# A nanobody against an archaeal ScpB

The surface covered by the nanobody combined a hydrophobic patch between helices, a stretch of loop with exposed backbone, and a rim of charged side chains. It belonged to ScpB, a subunit of the SMC-Scp complex, from a Candidatus Woesearchaeota archaeon.

Target sequence: MKELKSKIEAVLFCIPEGVDTKKLARVCGIGSAGHVKTALQEMRKEFEESERGVRLMEKEGIWKFAIPDLHVPLVKEAAKPEIEKAILETLAFIAYKKSAKQSEVVKVRSNKAYNHIKHLEDHGFITAKQKGKTRLLSPTKKFYEYFNLREDEDIKVED

Starting nanobody: QVQLQESGGGLVQPGGSLRLSCAASGFTIDDYTMRWYRQAPGEEREFVAFIVKQLALVNYADSVKGRFTISRDNGKNTLYLQMNSLKPEDTAVYFCVAKLSQDESSWGQGTQVTVSS

Here is the predicted structure of the unmutated complex.
């Protein structure tokens, strides 16, 4: 049990999006997902009873480490990329369009948008596909995760 | 400690207006996507509006589009919901919500809005 919990902890550290009990059992070399689930439930109690920087949570069968509410602002600030306001405005336009022609983005935002687009691509917030003589720009999975949105939610520019 | 405190609710006549406030402490409101939800008696919680962190992007439930406006004042660390042309069906407890992560949200205690003559 102690060795199993150590293995589980290591696997969850390396897979921040989380893992189900069947995959954990395979990776940890355990024939029983039920044994892994018992270990996870004990670990969750242990993490809740101590003042740790992380806690263990489960959602829809997926187990992962999460940040306690107390530490969310600290971690957000520490991990926050600094993005200039002008670049964020360009990102907002692309996200609003969901699939924006680069030529249209530059026309609306100015020639500075070429640099904004490069920055956003380099940081993984948008992706580009060649379409004829222009590129189509779209938000990535990282965009939706960073801004805490679902891809099926409509978004609009504030007046 | 992350805390959200709603205010501005009350009794108002149909067609009237109210402005709800949600004061945040323990974090910077602009760093989080903020949402308003409401819950009428006997109903499930219903999405009302959101404003995306650091961006001027919003969305509204169809039932409130054109009547409600979500905004934030970063200087006061406060989220607002301006409610105009209020109808009896807008009667509910209104909750302010901060999305702390994809899997975690912080909820206020709620403020009662009653639209009745």
């Amino acid at each position: 049990m102690k060795e199993l919990k150590s293995k589980i902890e290591a696997v969850l550290f390396c897979i921040p999006e989380g893992v189900d009990t069947k995959k954990l059992a395979r990776v940890c070399g355990i024939g029983s997902a039920g044994h892994v689930k018992t270990a996870l439930q004990e670990m969750r109690k242990e993490f809740e009873e101590s003042e740790r920087g992380v806690r263990l949570m489960e959602k829809e069968g997926i187990w992962k480490f999460a940040i306690p509410d107390l530490h969310v602002p600290l971690v957000k600030e520490a991990a926050k990329p600094e993005i200039e306001k002008a670049i964020l405005e360009t990102l907002a336009f692309i996200a609003y369009k969901k699939s924006a022609k680069q030529s249209e983005v530059v026309k609306v935002r100015s020639n500075k948008a070429y640099n904004h687009i490069k920055h956003l691509e380099d940081h993984g917030f948008i992706t580009a596909k060649q379409k004829g003589k222009t590129r189509l720009l779209s938000p990535t999975k990282k965009f939706y995760e960073y801004f805490n949105l679902r891809e099926d939610e409509d978004i609009k520019v504030e007046d | 400690q992350v805390q959200l405190q709603e205010s501005g609710g009350g009794l108002v006549q149909p067609g009237g207006s109210l402005r709800l406030s949600c004061a945040a402490s323990g974090f910077t409101i602009d760093d989080y996507t903020m949402r308003w939800y409401r819950q009428a008696p006997g109903e499930e919680r219903e999405f009302v509006a959101f404003i995306v962190k650091q961006l001027a992007l919003v969305n509204y439930a169809d039932s409130v589009k054109g009547r409600f406006t979500i905004s934030r004042d970063n200087g006061k660390n406060t989220l607002y919901l301006q409610m105009n042309s209020l109808k009896p069906e807008d009667t509910a407890v209104y909750f302010c919500v901060a999305k702390l992560s994809q899997d975690e949200s912080s909820w206020g205690q709620g403020t009662q809005v009653t639209v009745s003559s």

Every structure and outcome here came from computational prediction, and none from an assay. Residues are numbered sequentially along each chain, without an antibody numbering scheme. Mutated positions belong to the binder, and the partners they touch belong to the target.

At the start, CDR2 covered the target's L88, A92, F147 and L149 and paired with the backbone of K156 and E158. CDR1 reached P73, K80 and E153, while CDR3 lay against D69, V72 and N148.

## 1. Positions 27, 31 and 33

The first design changed CDR1: F to W at position 27, D to S at 31 and T to Y at 33. F27 had rested on P73, D31 had formed a salt bridge with K80 near the like-charged E77, and T33 had hydrogen-bonded to the F147 backbone.

The modelled interface deteriorated sharply, and the starting nanobody remained the running best. No reliable pose emerged. Added bulk or the missing polar contacts could have been responsible.

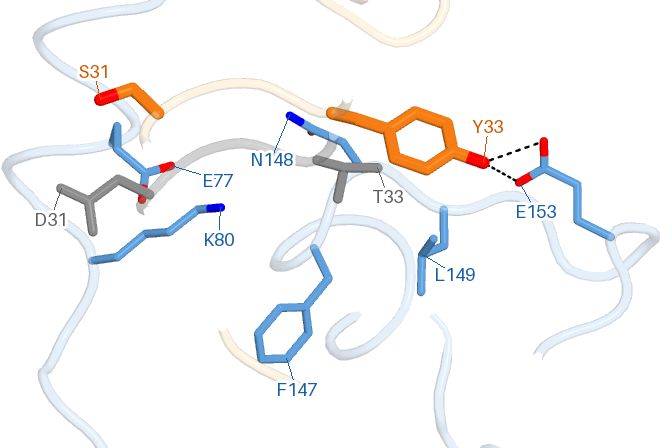
T to Y at position 33 and D to S at 31 near the target's K80 and F147, with old side chains gray, new ones orange and target residues blue. In every panel, a dashed line is a polar contact in that particular model; a bond that most other predictions lack is treated as absent in the text.

## 2. Positions 54 and 101

Q to M at position 54 in CDR2 came with S to Y at 101 in CDR3. Q54 had hydrogen-bonded to Y146, and S101 had only grazed N148.

This design outperformed the start in silico and became the running best. M54 packed against K80, L88 and F147, and the binder's L55 gained contact with L91, while Y101 merely brushed V72. Methionine plausibly suited this greasy patch better than an amide, although the two mutations were not separated here.

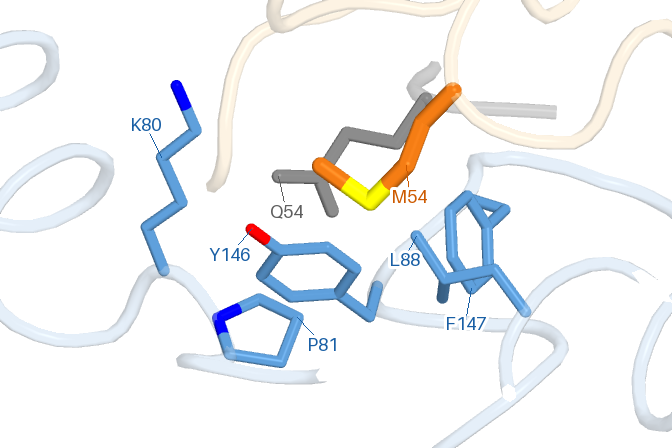
Q to M at position 54, with the target's K80, L88, Y146 and F147.

## 3. Position 55

The sole mutation was L to M at position 55, where the CDR2 leucine had nestled among L88, L91, F143 and F147.

The change was predicted to diminish binding and was dropped. M55 kept L91 and F147 and reached A92, but lost L88 and F143. A branched side chain apparently filled this pocket better than a linear one.

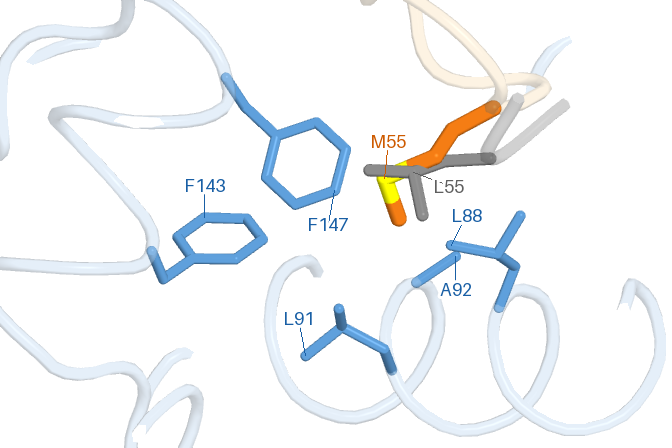
L to M at position 55, among the target's L88, L91, A92, F143 and F147.

## 4. Positions 55, 56 and 102

This design combined L to F at position 55, A to H at 56 and Q to Y at 102. L55 had occupied the hydrophobic pocket, and A56 had paired backbone to backbone with E158. In CDR3, Q102 had touched V72 and hydrogen-bonded to the I67 backbone.

It underperformed badly in silico and was discarded. The complex could not be placed with confidence, so crowding by any of the three new rings remained a conjecture.

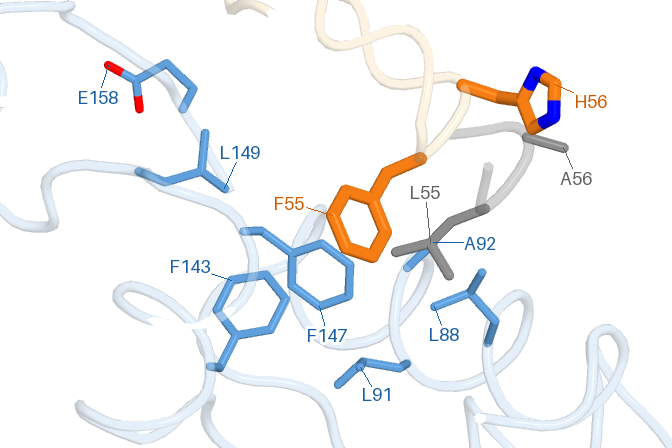
L to F at position 55 and A to H at 56, with the target's L88, F147 and E158.

## 5. Positions 33, 58 and 102

The mutations were T to S at position 33, V to I at 58 and Q to L at 102. The old residues had hydrogen-bonded to the backbone of F147, K156 and I67, respectively, V58 through its own main chain.

Predicted binding fell steeply, leaving the running best unchanged. Again there was no trustworthy pose. Leucine cannot make glutamine's side-chain hydrogen bonds, which offered one possible reason.

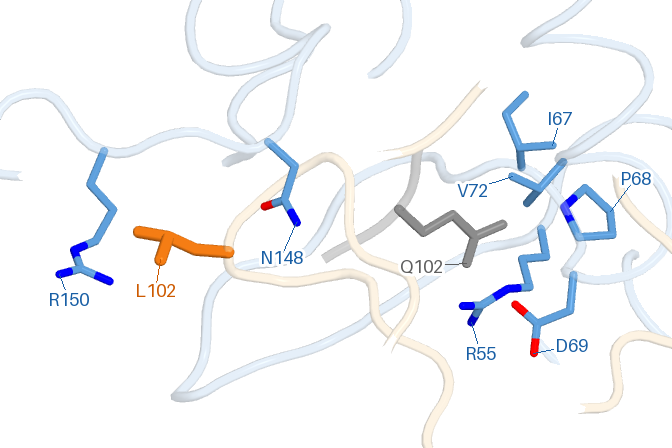
Q to L at position 102, laid onto the earlier design's pose near the target's I67, D69 and V72.

## 6. Positions 56, 99 and 104

A to S at position 56 accompanied two CDR3 mutations, K to M at 99 and E to S at 104. A56 had paired with the E158 backbone, K99 had leaned on N148, and E104 had no lasting partner.

The modelled interface improved, and all three were carried forward. S56 and M99 kept their predecessors' contacts, S104 hydrogen-bonded to D69, and the binder's L100 added a backbone hydrogen bond to N148. Replacing an acid with a hydroxyl near D69 may have helped, but no mutation was tested alone.

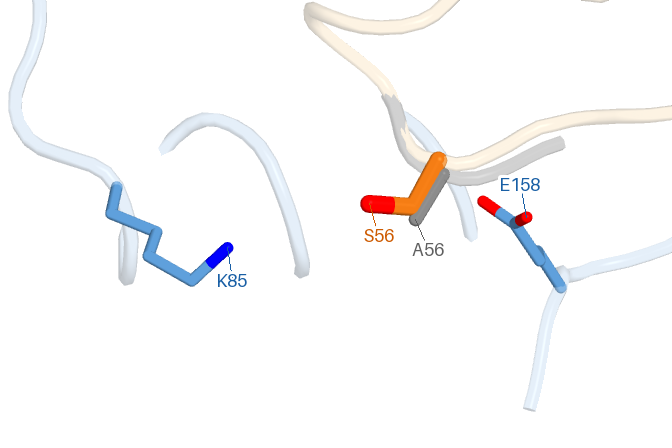
A to S at position 56, with the target's K85 and E158.

## 7. Positions 54 and 101

M to G at position 54 was paired with Y to S at 101. M54 had covered K80, P81, L88 and F147, and Y101 had by now settled against I67 and V72.

The pair underperformed the running best in silico and was not kept. G54 scarcely reached L88, S101 only skimmed N148, and the binder's L55 lost L91 and F143. Reduced hydrophobic packing was the likely cost.

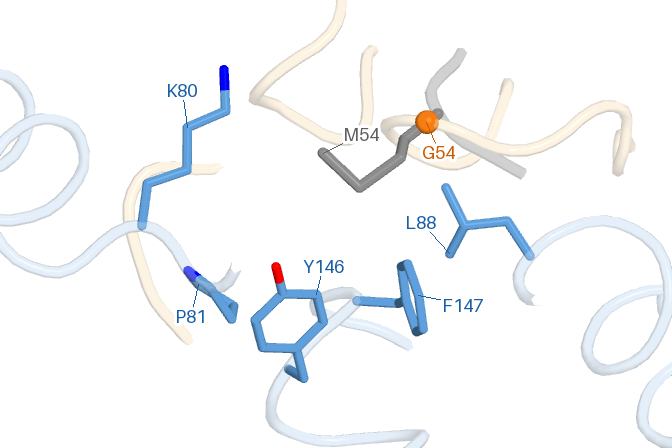
M to G at position 54, with the target's K80, P81, L88 and F147.

## 8. Position 101

Here Y to S at position 101 stood alone, removing the ring that lay on I67 and V72.

The modelled interface held about level, and the running best kept its tyrosine. S101 made only glancing contact with N148. The ring therefore seemed dispensable, pointing to position 54 as the main source of both the loss in design 7 and the gain in design 2.

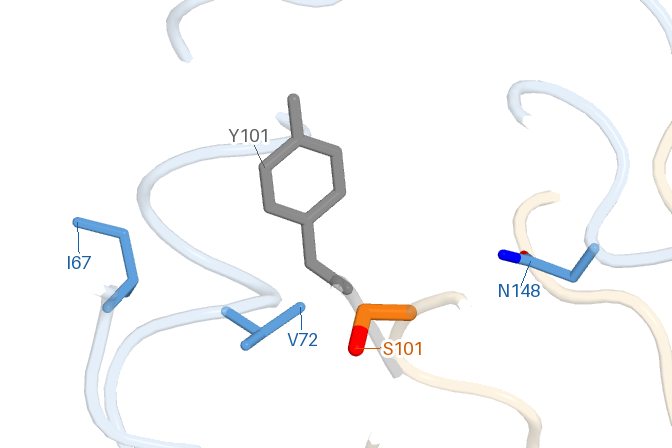
Y to S at position 101, with the target's I67, V72 and N148.

## 9. Positions 55, 57 and 99

This design made L to I at position 55, L to A at 57 and M to L at 99. L55 had filled its pocket, L57 had packed on A92 and V157, and M99 had touched N148.

The set was predicted to diminish binding and was abandoned. I55 kept L88 and F147 but traded L91 and F143 for E89. A57 reached only I155, while L99 still met N148. Poorer filling of the hydrophobic patch by CDR2 was a reasonable explanation.

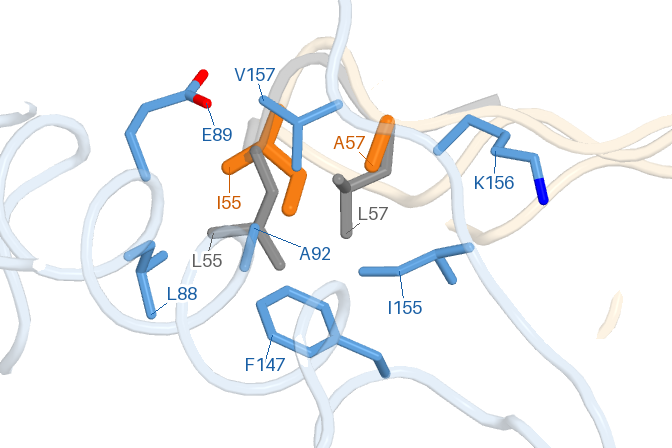
L to I at position 55 and L to A at 57, with the target's L88, A92, F147 and V157.

## 10. Positions 31, 32 and 54

D to N at position 31 joined Y to E at 32 and M to W at 54. D31 had paired with the charge of K80, Y32 had lain on V72 and K76, and M54 had spanned K80, P81, L88 and F147.

The modelled interface deteriorated, so none was retained. N31 still touched K80 without a salt bridge, and E32 formed one with K76. W54 gained Y146 but lost L88. The new ion pair apparently did not make up for the other changes.

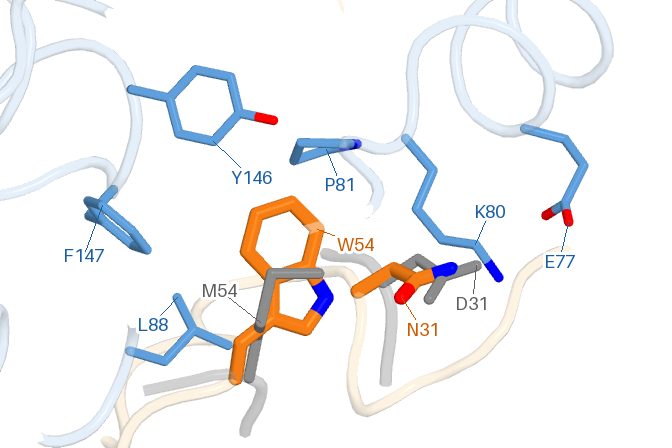
M to W at position 54 and D to N at 31, with the target's K80, L88, Y146 and F147.

## 11. Positions 35 and 102

The mutations were R to K at position 35 in CDR1 and Q to A at 102. R35 had formed a salt bridge with E153 and a hydrogen bond to the N148 backbone, near the like-charged R150. Q102 had bonded to the backbone of F65 and I67.

A large drop in predicted binding ruled the pair out. K35 preserved only the salt bridge, and A102 had no stable contact. The lost hydrogen bonds to target backbone probably mattered, though each position's share was unknown.

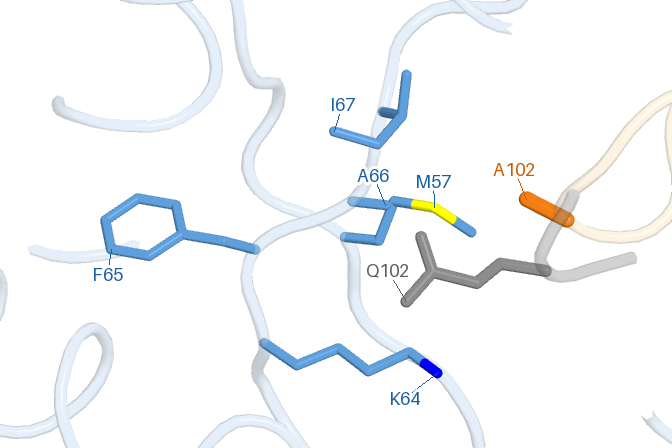
Q to A at position 102, with the target's F65, A66 and I67.

## 12. Positions 31, 54 and 101

D to E at position 31 came with M to W at 54 and Y to L at 101. D31 had engaged K80, M54 had reached L88 and F147, and Y101 had covered I67 and V72.

In silico, this design underperformed by a wide margin and was set aside. E31 lost the salt bridge and bonded to K76 through its backbone, W54 touched only P81 and Y146, and L101 kept V72. As in design 10, tryptophan missed L88, suggesting a poor fit, but both designs also altered position 31.

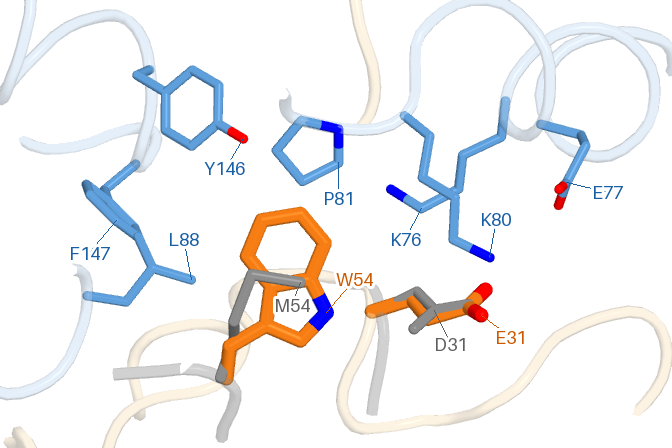
M to W at position 54 and D to E at 31, with the target's K76, K80, P81 and Y146.

## 13. Position 55

L to F at position 55 was tested alone, replacing the leucine held by L88, L91, F143 and F147.

The modelled interface deteriorated severely, and leucine stayed. No dependable pose was found, perhaps because the pocket could not accommodate a rigid ring. This mutation alone could have accounted for the result of design 4.

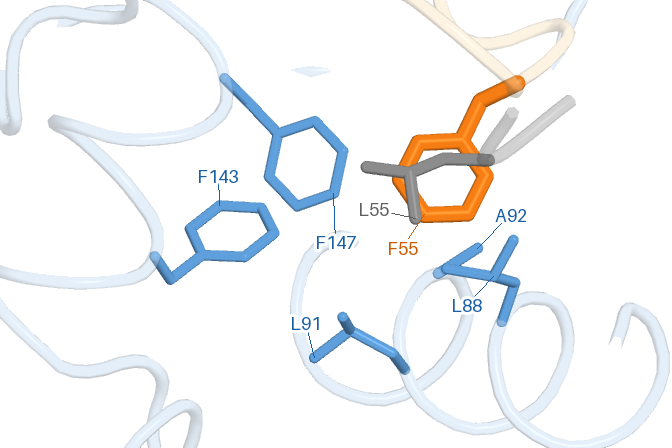
L to F at position 55, among the target's L88, L91, F143 and F147.

## 14. Position 53

K to I at position 53 altered a CDR2 residue that had no persistent target contact in the running best.

The mutation was predicted to boost binding and was adopted. I53 also lacked a steady partner, but the binder's D31 gained a backbone hydrogen bond to K76, and its framework R72 formed a salt bridge with E158. Direct contacts did not explain the gain. Removing a positive charge that had approached the target's K76 in some models may have helped.

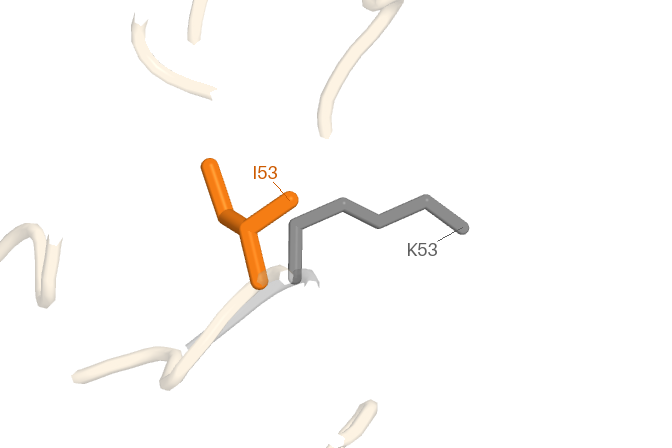
K to I at position 53, with no target residue close enough to be drawn.

## 15. Positions 35 and 103

R to L at position 35 was combined with D to Y at 103 in CDR3. R35 had engaged N148 and E153, and D103 had formed a salt bridge with K59.

The design underperformed in silico, and the running best stood. L35 made no regular contact, and Y103 hardly met K59. Losing two ion pairs probably outweighed a new one between the binder's K65 and the target's D154.

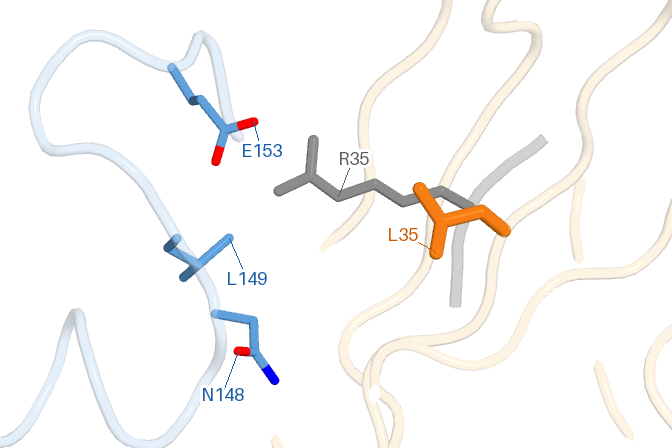
R to L at position 35, with the target's N148, L149 and E153.

## 16. Positions 27 and 57

F to P at position 27 came with L to M at 57. F27 had rested on P73, and L57 on A92, I155 and V157.

The pair was predicted to diminish binding greatly and was rejected. P27 still touched P73, and M57 lost only V157, while the binder's V2 left P73 and its R72 left E158. These modest changes hardly explained so large an effect, though proline might have distorted CDR1.

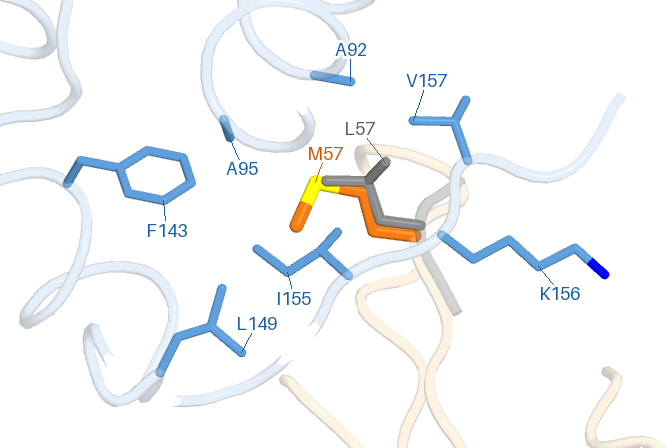
L to M at position 57, with the target's A92, I155 and V157.

## What this target wants from a binder

The overall best was design 14, which far outperformed the start in silico and had a confidently predicted interface. It carried I53, M54, S56, M99, Y101 and S104.

Final nanobody: QVQLQESGGGLVQPGGSLRLSCAASGFTIDDYTMRWYRQAPGEEREFVAFIVIMLSLVNYADSVKGRFTISRDNGKNTLYLQMNSLKPEDTAVYFCVAMLYQDSSSWGQGTQVTVSS

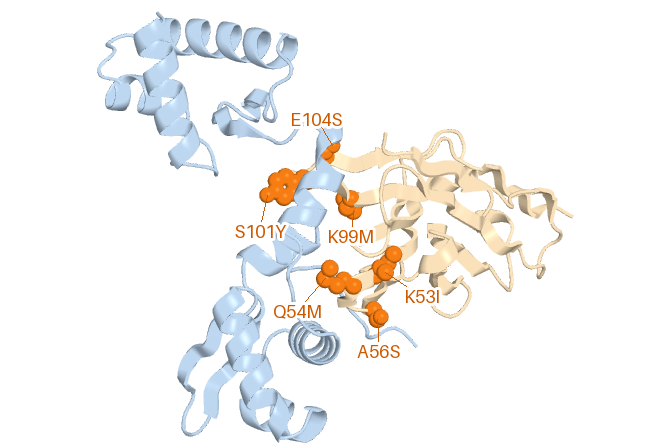
The final complex, with the target pale blue, the binder pale orange and side chains that differ from the start as orange spheres.

The predictions favored aliphatic CDR2 side chains on the patch around the target's L88 and F147. The clearest preference was leucine at binder position 55, where methionine and especially phenylalanine did worse. Methionine at 54 and leucine at 57 completed this packing, beside backbone pairing through positions 56 and 58. Isoleucine was preferred to lysine at 53, while 101 accepted tyrosine or serine.

Around that core, the models favored keeping the binder's D31, R35 and D103 opposite the target's K80, E153 and K59, with T33 and Q102 bonding to target backbone and a small polar residue at 104 beside the target's D69. These preferences were less certain because they came from combined mutations. The predictions argued against a bulky ring at 55, glycine or probably tryptophan at 54, and trading the rim's hydrogen bonds and salt bridges for nonpolar side chains.